# Fitting a nanobody to alanine racemase

Burying a hydrocarbon side chain releases ordered water, whereas burying a polar group costs hydration that a new partner must repay. A binder to this site on Faecalibacterium alanine racemase faces both terms, because the site's helices and loops mix aliphatic residues with amides and charges. The binder here is a 125-residue nanobody, and the target sequence may be only one domain of the enzyme.

Target: MGSVLQVIGIMPLKKNVPHPRTADWKLKTCPECGRECWYQTNNAKLVLRVNPDMKFVCSECALKAGRN

Starting nanobody: QVQLVESGGGSVQAGGSLRLSCVASGDTSSIFIVGWFRQAPGKEREGVAALNRRRGRIYYADSVKGRFTVSLDNAKNTVYLQMNSLKPEDTALYYCAAFTTFTANREYPLNNNYWGQGTQVTVSA

A model of the two together, with the target as the first chain:
């Protein structure tokens, strides 16, 4: 098996999106860097049912992971 | 860099059927999950159905299982939601959503989920 693109859900950073866009956005910390970001709870529920190994990180950490 | 356009909504009597379409354009090869959400007035948006293109895994919410079918036409970049045996409680604005992989070397991958503007479904008793 060759290198596989990582399937990552991206959480918008609070500094870039100060207010939740819908009521189901909950404030969480990025597990990789600790920055505050938005977890889109209804999206995540659906996605995890069809892709249970999905990880959620902020956009900056997703970029770093893609570069490695 | 994915655009989604829903169509097929409308008004129908209880027991009726509708088929929603969602046409994707842009970087469609990056889409790995497609799904349908709905939101009724005063309620939270809920996931209705989803399909994982890589694994073929399909999910339906319990409230629609057995009545709704999600499918994909790759040649047309179109996702369908066939809705049968419709009930008044299915009345909602229905949204198509796509979730993409991201590629290495992208600067600030600001978004990997994309949404259409929605199509209204109204089911009268």
């Amino acid at each position: 098996m060759g290198s596989v693109l990582q399937v990552i859900g991206i959480m918008p950073l609070k500094k870039n999106v100060p207010h939740p866009r819908t009521a189901d956005w909950k404030l969480k910390t990025c597990p990789e860097c600790g920055r505050e970001c938005w977890y889109q709870t209804n999206n995540a529920k659906l996605v995890l049912r069809v892709n249970p190994d999905m990880k959620f990180v902020c956009s900056e950490c997703a970029l770093k992971a893609g570069r490695n | 860099q994915v655009q989604l356009v829903e169509s097929g909504g409308g008004s129908v009597q209880a027991g009726g059927s509708l088929r929603l379409s969602c046409v994707a354009s842009g970087d469609t090869s990056s889409i790995f999950i497609v799904g349908w959400f709905r939101q009724a007035p005063g309620k939270e948006r809920e996931g209705v159905a989803a399909l994982n293109r890589r694994r073929g895994r399909i999910y339906y919410a319990d409230s629609v299982k057995g009545r709704f079918t999600v499918s994909l036409d790759n040649a047309k970049n179109t996702v369908y939601l066939q809705m049968n045996s419709l009930k008044p409680e299915d009345t909602a604005l229905y949204y198509c959503a796509a979730f993409t992989t991201f590629t290495a070397n992208r600067e600030y991958p600001l978004n990997n989920n994309y949404w259409g503007q929605g199509t209204q479904v109204t089911v009268s008793a």

All structures and binding effects are computed, not measured. Residues are numbered sequentially along each chain, not by an antibody scheme, and CDR1 to CDR3 are the nanobody's variable loops. Each mutant is built from and compared with the best design so far, called the reference.

## Arg57Ile

Arg57Ile is expected to improve binding. In CDR2, arginine hydrogen-bonds to the backbone of target Arg49 and rests on target Val50. Isoleucine gives up the bond but keeps the valine contact, plausibly burying it with less cost in desolvation and flexibility. This mutant becomes the reference.

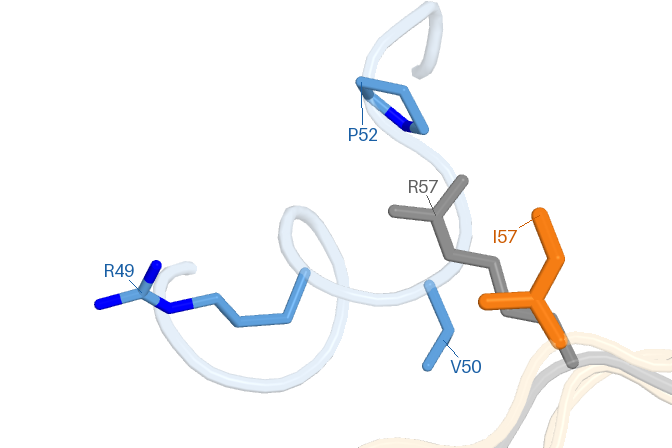
Arg57Ile beside target Arg49, Val50 and Pro52, with the old side chain gray, the new one orange and target residues blue. Throughout, dashed lines are the polar contacts of just the one model drawn; only those that persist from model to model count as bonds in the text.

## Arg55His and Thr101Val

Introduced into the reference, Arg55His and Thr101Val produce a predicted loss in binding. CDR2 Arg55 forms a salt bridge with target Asp53, whereas histidine only grazes target Val50 and Asn51. In CDR3, valine meets target Leu5 as threonine does. The lost ion pair may contribute, but neither edit is isolated, and both are dropped.

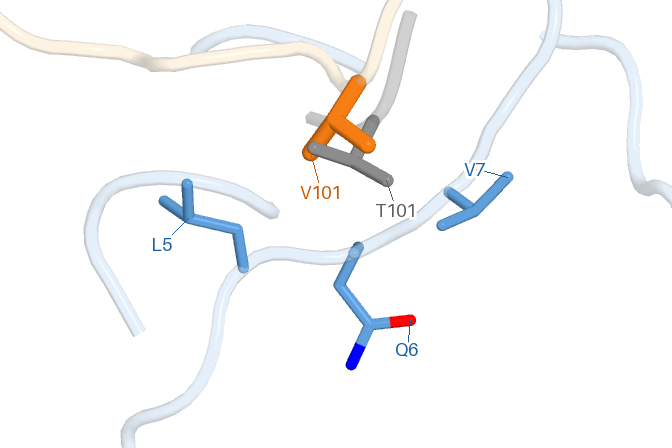
Thr101Val with target Leu5, Gln6 and Val7.

## Phe32Leu and Tyr59Gln

For the binder carrying Phe32Leu and Tyr59Gln, modelled association is disfavored relative to the reference. CDR1 Phe32 lies against target Val7 and Met54, and CDR2 Tyr59 against target Leu46 and Arg49. Both edits remove an aromatic surface, but the mutant has no reliable placement to show which matters. The reference stands.

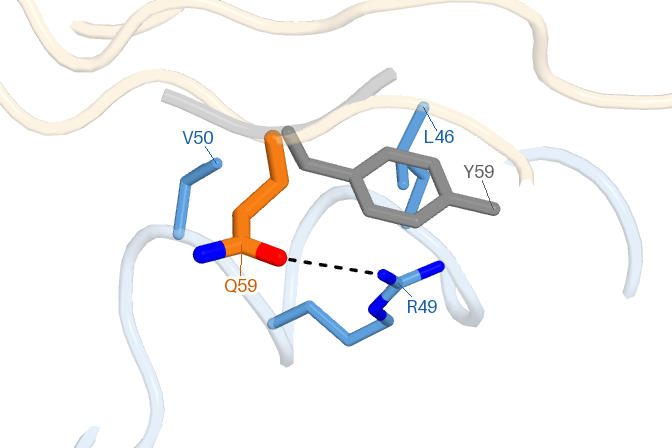
Tyr59Gln with target Leu46, Arg49 and Val50.

## Arg106Leu and Asn112Ser

Under the CDR3 edits Arg106Leu and Asn112Ser, predicted binding is worse. Arg106 only brushes target Gly66, while Asn112 hydrogen-bonds to the backbone of target Ile8 and Ile10. The mutant's orientation is too uncertain to assign a cause, and it is set aside.

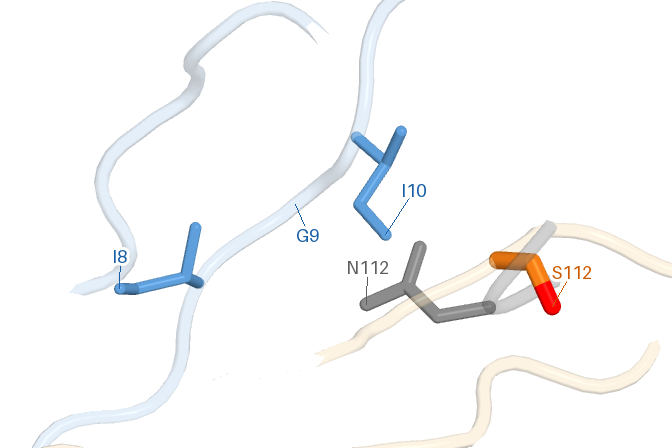
Asn112Ser with target Ile8, Gly9 and Ile10.

## Arg106Ser

Evaluated alone, Arg106Ser neither helps nor hurts computed binding appreciably. Serine makes no lasting target contact, and binder Phe102 and Pro109 lose their packing on target Ile8 and Leu63, respectively. Arginine's marginal touch on target Gly66 appears dispensable, but without a gain the reference stays.

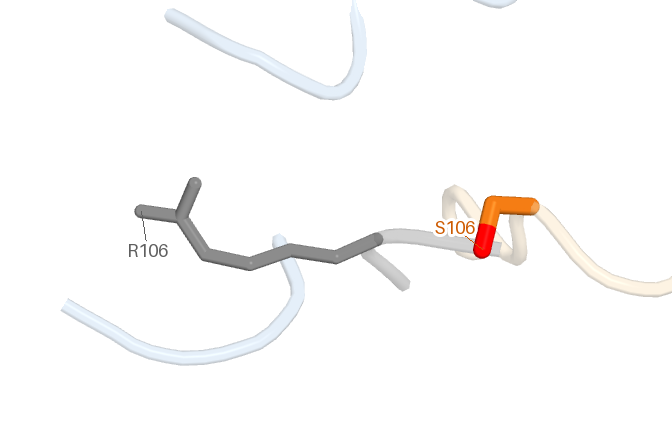
Arg106Ser, with the old binder laid onto the new pose and no target residue near enough to draw.

## Gly35Asp and Asn112Val

Gly35Asp and Asn112Val are expected to weaken binding greatly. CDR1 Gly35 just reaches target Leu46, so aspartate could put charge and bulk beside a nonpolar group. Valine lacks the amide with which Asn112 binds the target backbone. Both explanations are inferences, since no dependable complex emerges, and the pair is discarded.

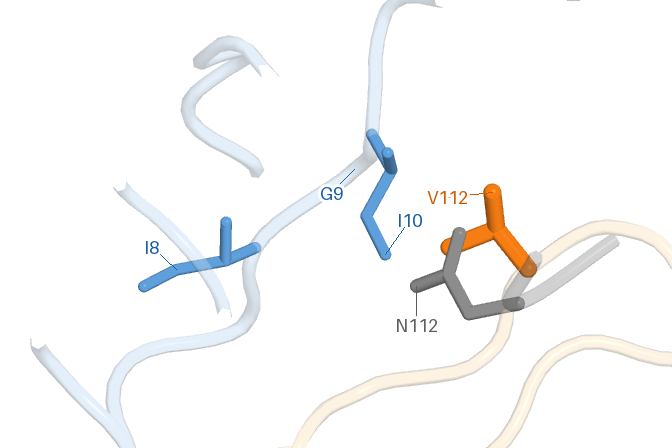
Asn112Val with target Ile8, Gly9 and Ile10.

## Tyr108Leu

Introduced into the reference, Tyr108Leu produces essentially no net change in predicted binding. Both side chains pack against target Leu63, suggesting that this CDR3 contact needs neither ring nor hydroxyl. Tyrosine remains for now.

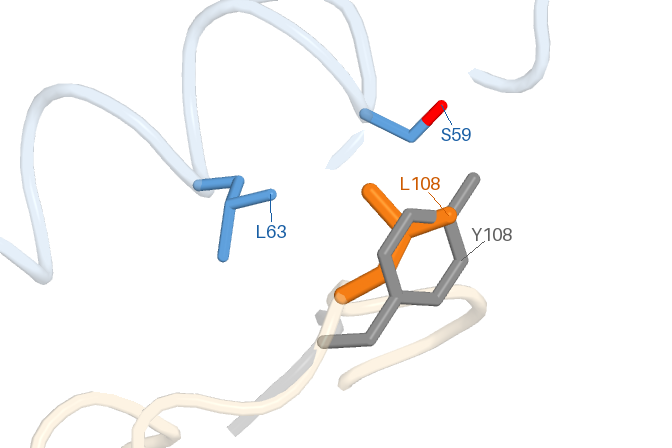
Tyr108Leu with target Ser59 and Leu63.

## Tyr59Leu and Asn112Phe

For the binder carrying Tyr59Leu and Asn112Phe, modelled association is strongly disfavored. Leucine offers less surface than tyrosine to target Leu46 and Arg49, and phenylalanine replaces a backbone-binding amide with a bulky ring. Either could be responsible, as the mutant cannot be placed with confidence. Neither is kept.

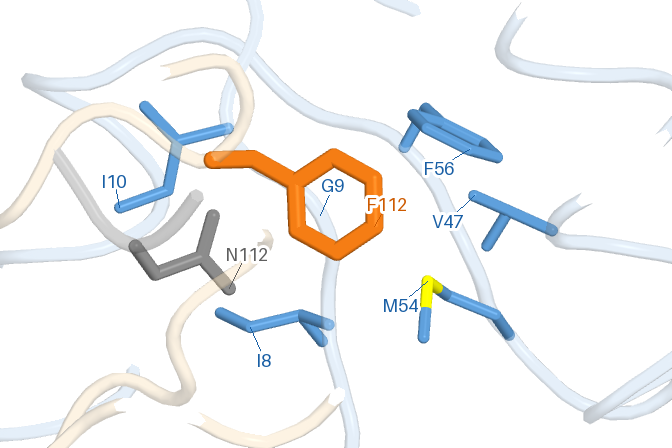
Asn112Phe with target Ile8, Gly9, Ile10, Val47, Met54 and Phe56.

## Phe99Trp and Thr103Pro

Under the CDR3 edits Phe99Trp and Thr103Pro, predicted binding is better. Tryptophan keeps phenylalanine's contact with target Val47 and also reaches Met54. Proline settles against target Leu5, which threonine only skims. Binder Phe102 gains a backbone hydrogen bond to target Gln6 and binder Glu44 meets target Ala23, although Asn112 loses its bond to target Ile10.

A broader ring and a stiffer loop may both help, but their shares cannot be separated. Both enter the reference.

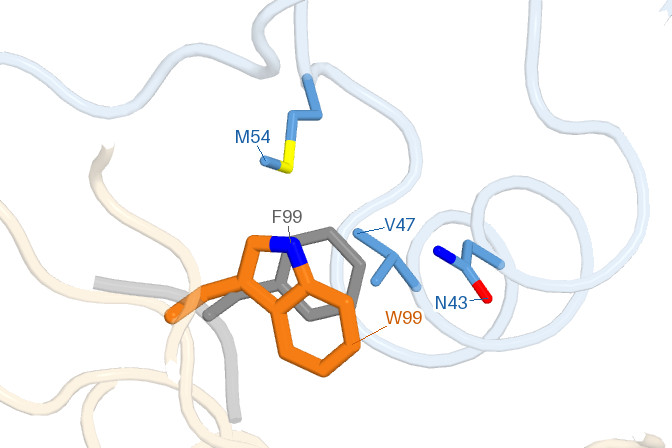
Phe99Trp with target Asn43, Val47 and Met54.

## Ala50Leu and Leu110Glu

Evaluated together, Ala50Leu and Leu110Glu hurt computed binding severely. CDR2 Ala50 fits against target Leu46 and Val50, where leucine may be too large. CDR3 Leu110 touches target Leu63, a poor partner for a carboxylate. No trustworthy complex is available to check either idea, and the reference stands.

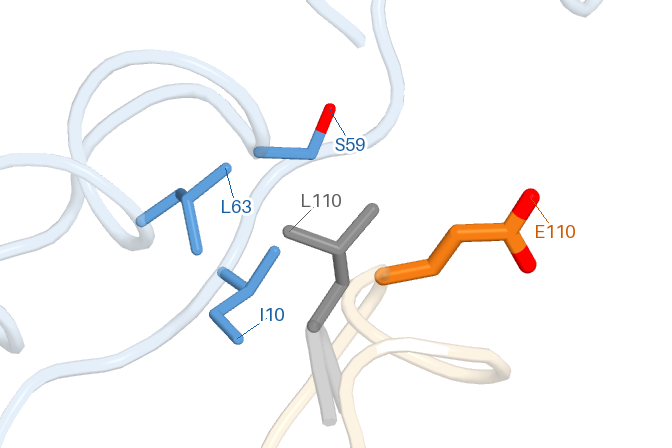
Leu110Glu with target Ile10, Ser59 and Leu63, the mutant laid onto the earlier design's pose.

## Ile57Glu and Tyr108Asp

Ile57Glu and Tyr108Asp are expected to weaken binding. Glutamate still touches target Val50, perhaps paying to bring a charge near hydrocarbon. Aspartate loses tyrosine's now faint contacts with target Ala62, Leu63 and Gly66. Elsewhere, binder Ile33 gains target Val47 and Glu44 leaves target Ala23. Both edits are dropped.

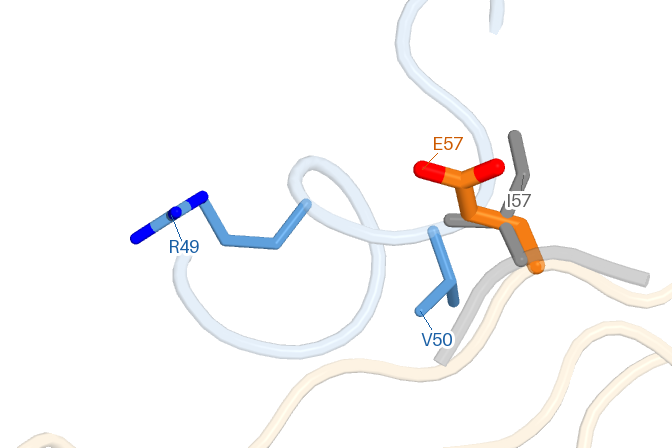
Ile57Glu with target Arg49 and Val50.

## Phe32Val and Tyr108Ser

Introduced into the reference, Phe32Val and Tyr108Ser produce a predicted gain in binding. Valine keeps target Val7 but releases Met54, and serine only grazes target Leu63. Binder Ile33 gains target Val47 and Trp99 gains target Asn43, while Glu44 leaves target Ala23. The smaller side chains may let their neighbors seat better, though the contacts do not clearly explain the gain. Both are carried forward.

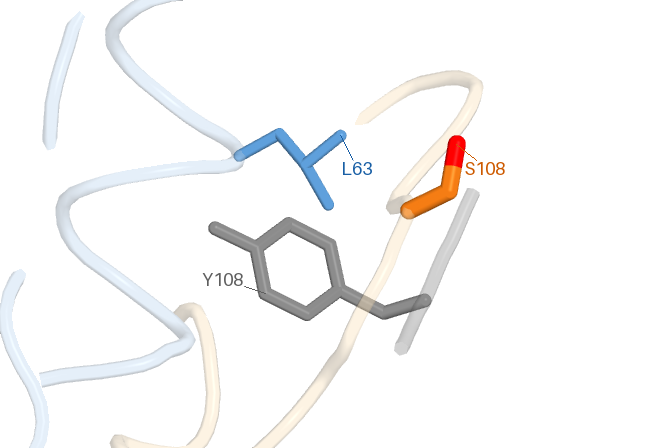
Tyr108Ser with target Leu63, the old binder laid onto the new pose.

## Ile33Thr and Tyr59Asp

For the binder carrying Ile33Thr and Tyr59Asp, modelled association is far less favorable than for the reference. CDR1 Ile33 packs against target Val47, Val50 and Asn51, whereas threonine only hydrogen-bonds to Asn51. Aspartate keeps target Leu46 and forms a salt bridge with Arg49.

Further hydrogen bonds appear, but binder Phe37 loses target Leu46, Trp99 loses target Asn43, and binder Lys65 nears the like charge of Arg49. The new polar bonds apparently fail to repay the lost packing, and the reference stays.

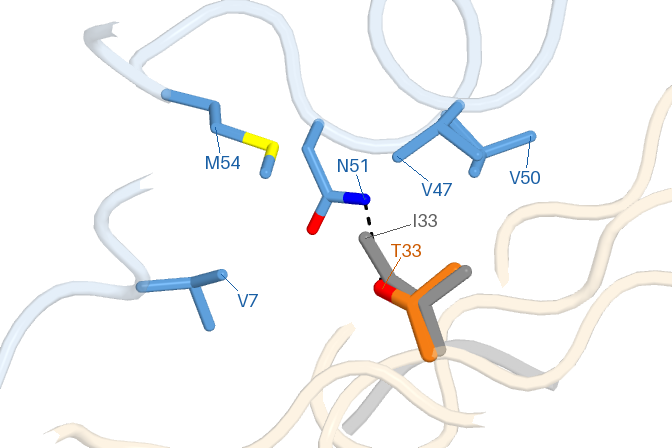
Ile33Thr with target Val7, Val47, Val50, Asn51 and Met54.

## Val32Leu and Asn52Val

Under Val32Leu and Asn52Val, predicted binding is much worse. CDR2 Asn52 both touches target Val50 and hydrogen-bonds to its backbone, which a valine side chain cannot do. Leucine may also fit less well against target Val7. The mutant's placement is too uncertain to distinguish these causes, and it is discarded.

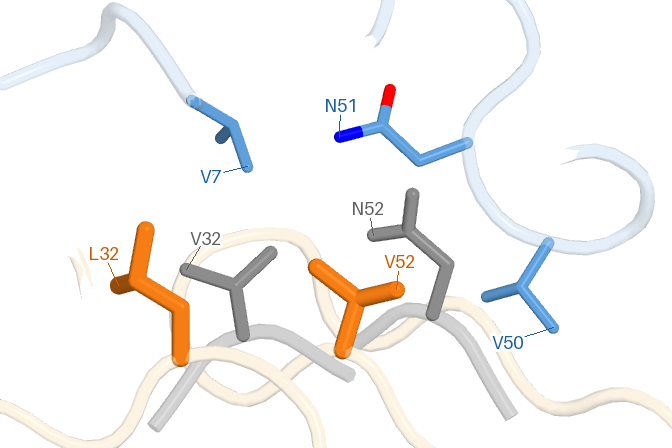
Asn52Val and Val32Leu with target Val7, Val50 and Asn51.

## Tyr59Arg and Phe102Tyr

Evaluated together, Tyr59Arg and Phe102Tyr hurt computed binding. Arginine trades target Leu46 for Val50 and brings its charge near target Arg49. Tyrosine at 102 meets target Gly66, losing phenylalanine's packing on Ile8 and Ala62 and its backbone bond to Gln6. Repulsion and a displaced ring are both plausible costs, so neither edit can be singled out. The reference stands.

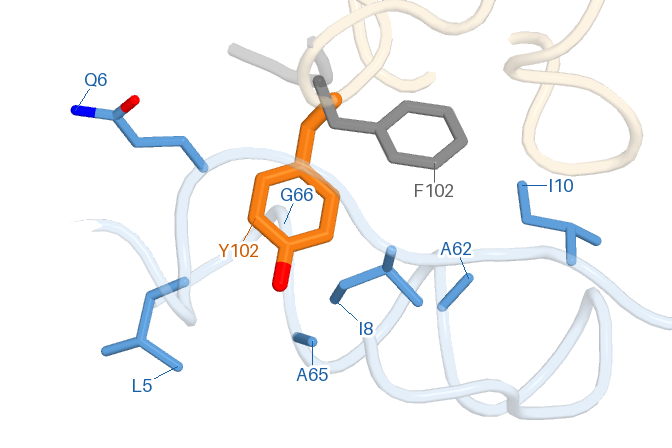
Phe102Tyr with target Gln6, Ile8, Ala62 and Gly66 among its neighbors.

## Tyr59Ile and Ala104Leu

Tyr59Ile and Ala104Leu are expected to weaken binding greatly. Isoleucine keeps target Leu46 and Arg49 and adds Val50. In CDR3, leucine exchanges alanine's glancing contacts around target Leu5 and Gly66 for packing on Ala65. Binder Ile33 loses target Val47 and Trp99 loses target Asn43, hinting at a shifted fit, but the contacts explain so large a loss poorly. Neither edit is kept.

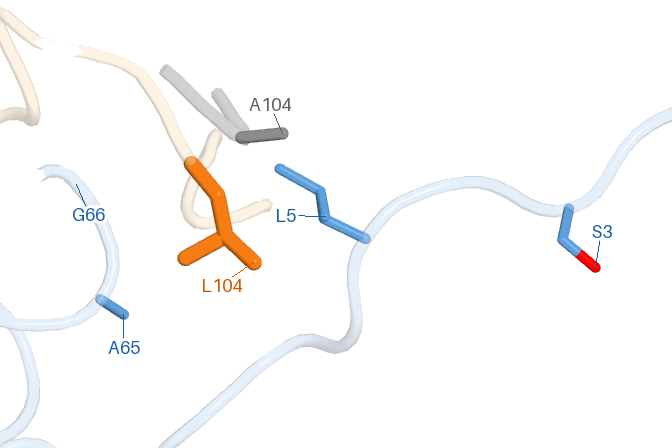
Ala104Leu with target Ser3, Leu5, Ala65 and Gly66.

## Arg55Lys and Asn112Ser

Introduced into the reference, Arg55Lys and Asn112Ser produce about no net change in predicted binding. Lysine replaces the salt bridge to target Asp53 with a hydrogen bond to Asn51, so the ion pair seems replaceable. Serine, like asparagine, bonds to the backbone of target Ile8 and touches Ile10. Its earlier loss alongside Arg106Leu may therefore reflect that partner or the different background. The reference is unchanged.

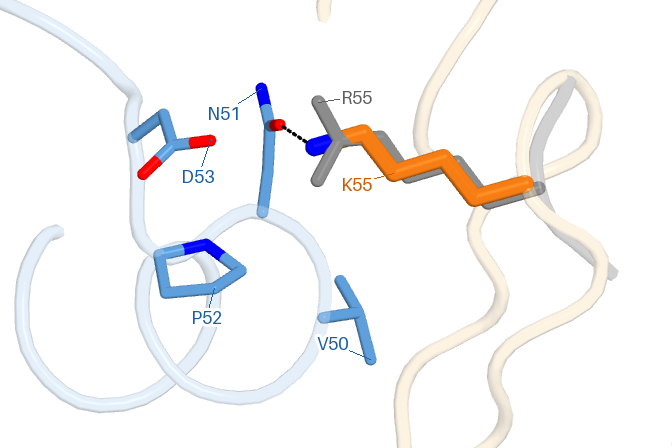
Arg55Lys with target Val50, Asn51, Pro52 and Asp53.

## Asn52Tyr and Ile57Lys

For the binder carrying Asn52Tyr and Ile57Lys, modelled association is strongly disfavored. Both original residues contact target Val50. Tyrosine is probably too long to reproduce asparagine's backbone bond, and lysine restores a positive charge near target Arg49. Without a credible complex these remain inferences, and both edits are dropped.

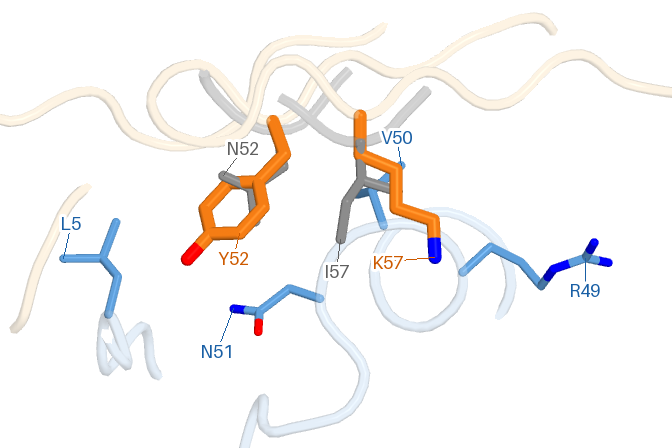
Asn52Tyr and Ile57Lys with target Leu5, Arg49, Val50 and Asn51.

## What the target asks of a binder

The best design carries Phe32Val, Arg57Ile, Phe99Trp, Thr103Pro and Tyr108Ser. Its predicted binding is far better than that of the starting nanobody, although its modelled interface is only moderately certain.

Final nanobody: QVQLVESGGGSVQAGGSLRLSCVASGDTSSIVIVGWFRQAPGKEREGVAALNRRRGIIYYADSVKGRFTVSLDNAKNTVYLQMNSLKPEDTALYYCAAWTTFPANRESPLNNNYWGQGTQVTVSA

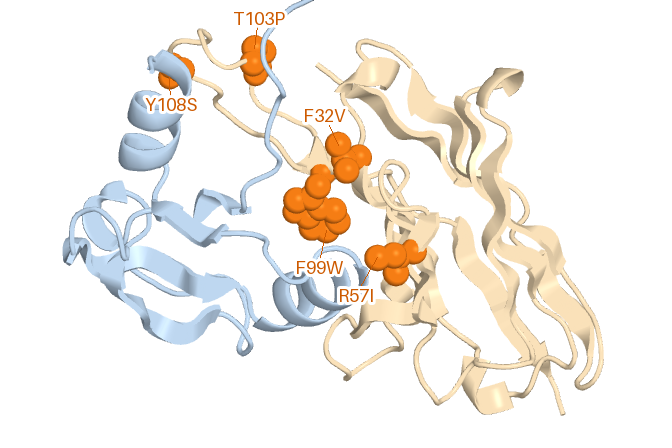
The final complex, with the target pale blue, the binder pale orange and side chains that differ from the start as orange spheres.

The predictions favor nonpolar cover for target Leu46, Val47 and Val50, supplied by binder Ile33, Phe37, a small Ala50, Ile57, Tyr59 and a broad Trp99 that also reaches target Met54. Binder Phe102 covers target Ile8 and Ala62, with proline favored next to it in combination with Trp99. Small residues at binder positions 32 and 108 are favored as a pair.

The predictions also favor compact polar side chains where the target offers its backbone: Asn52 for target Val50, and asparagine or serine at 112 for target Ile8. Binder positions 55 and 106 allow some latitude.

They disfavor charge at binder positions 57 and 110, added bulk at 35, 50 and 104, loss of the amide at 52, nonpolar residues at 112, and every replacement tried for Tyr59. Apart from the preference for isoleucine over arginine at 57, these cautions come from paired edits and remain provisional.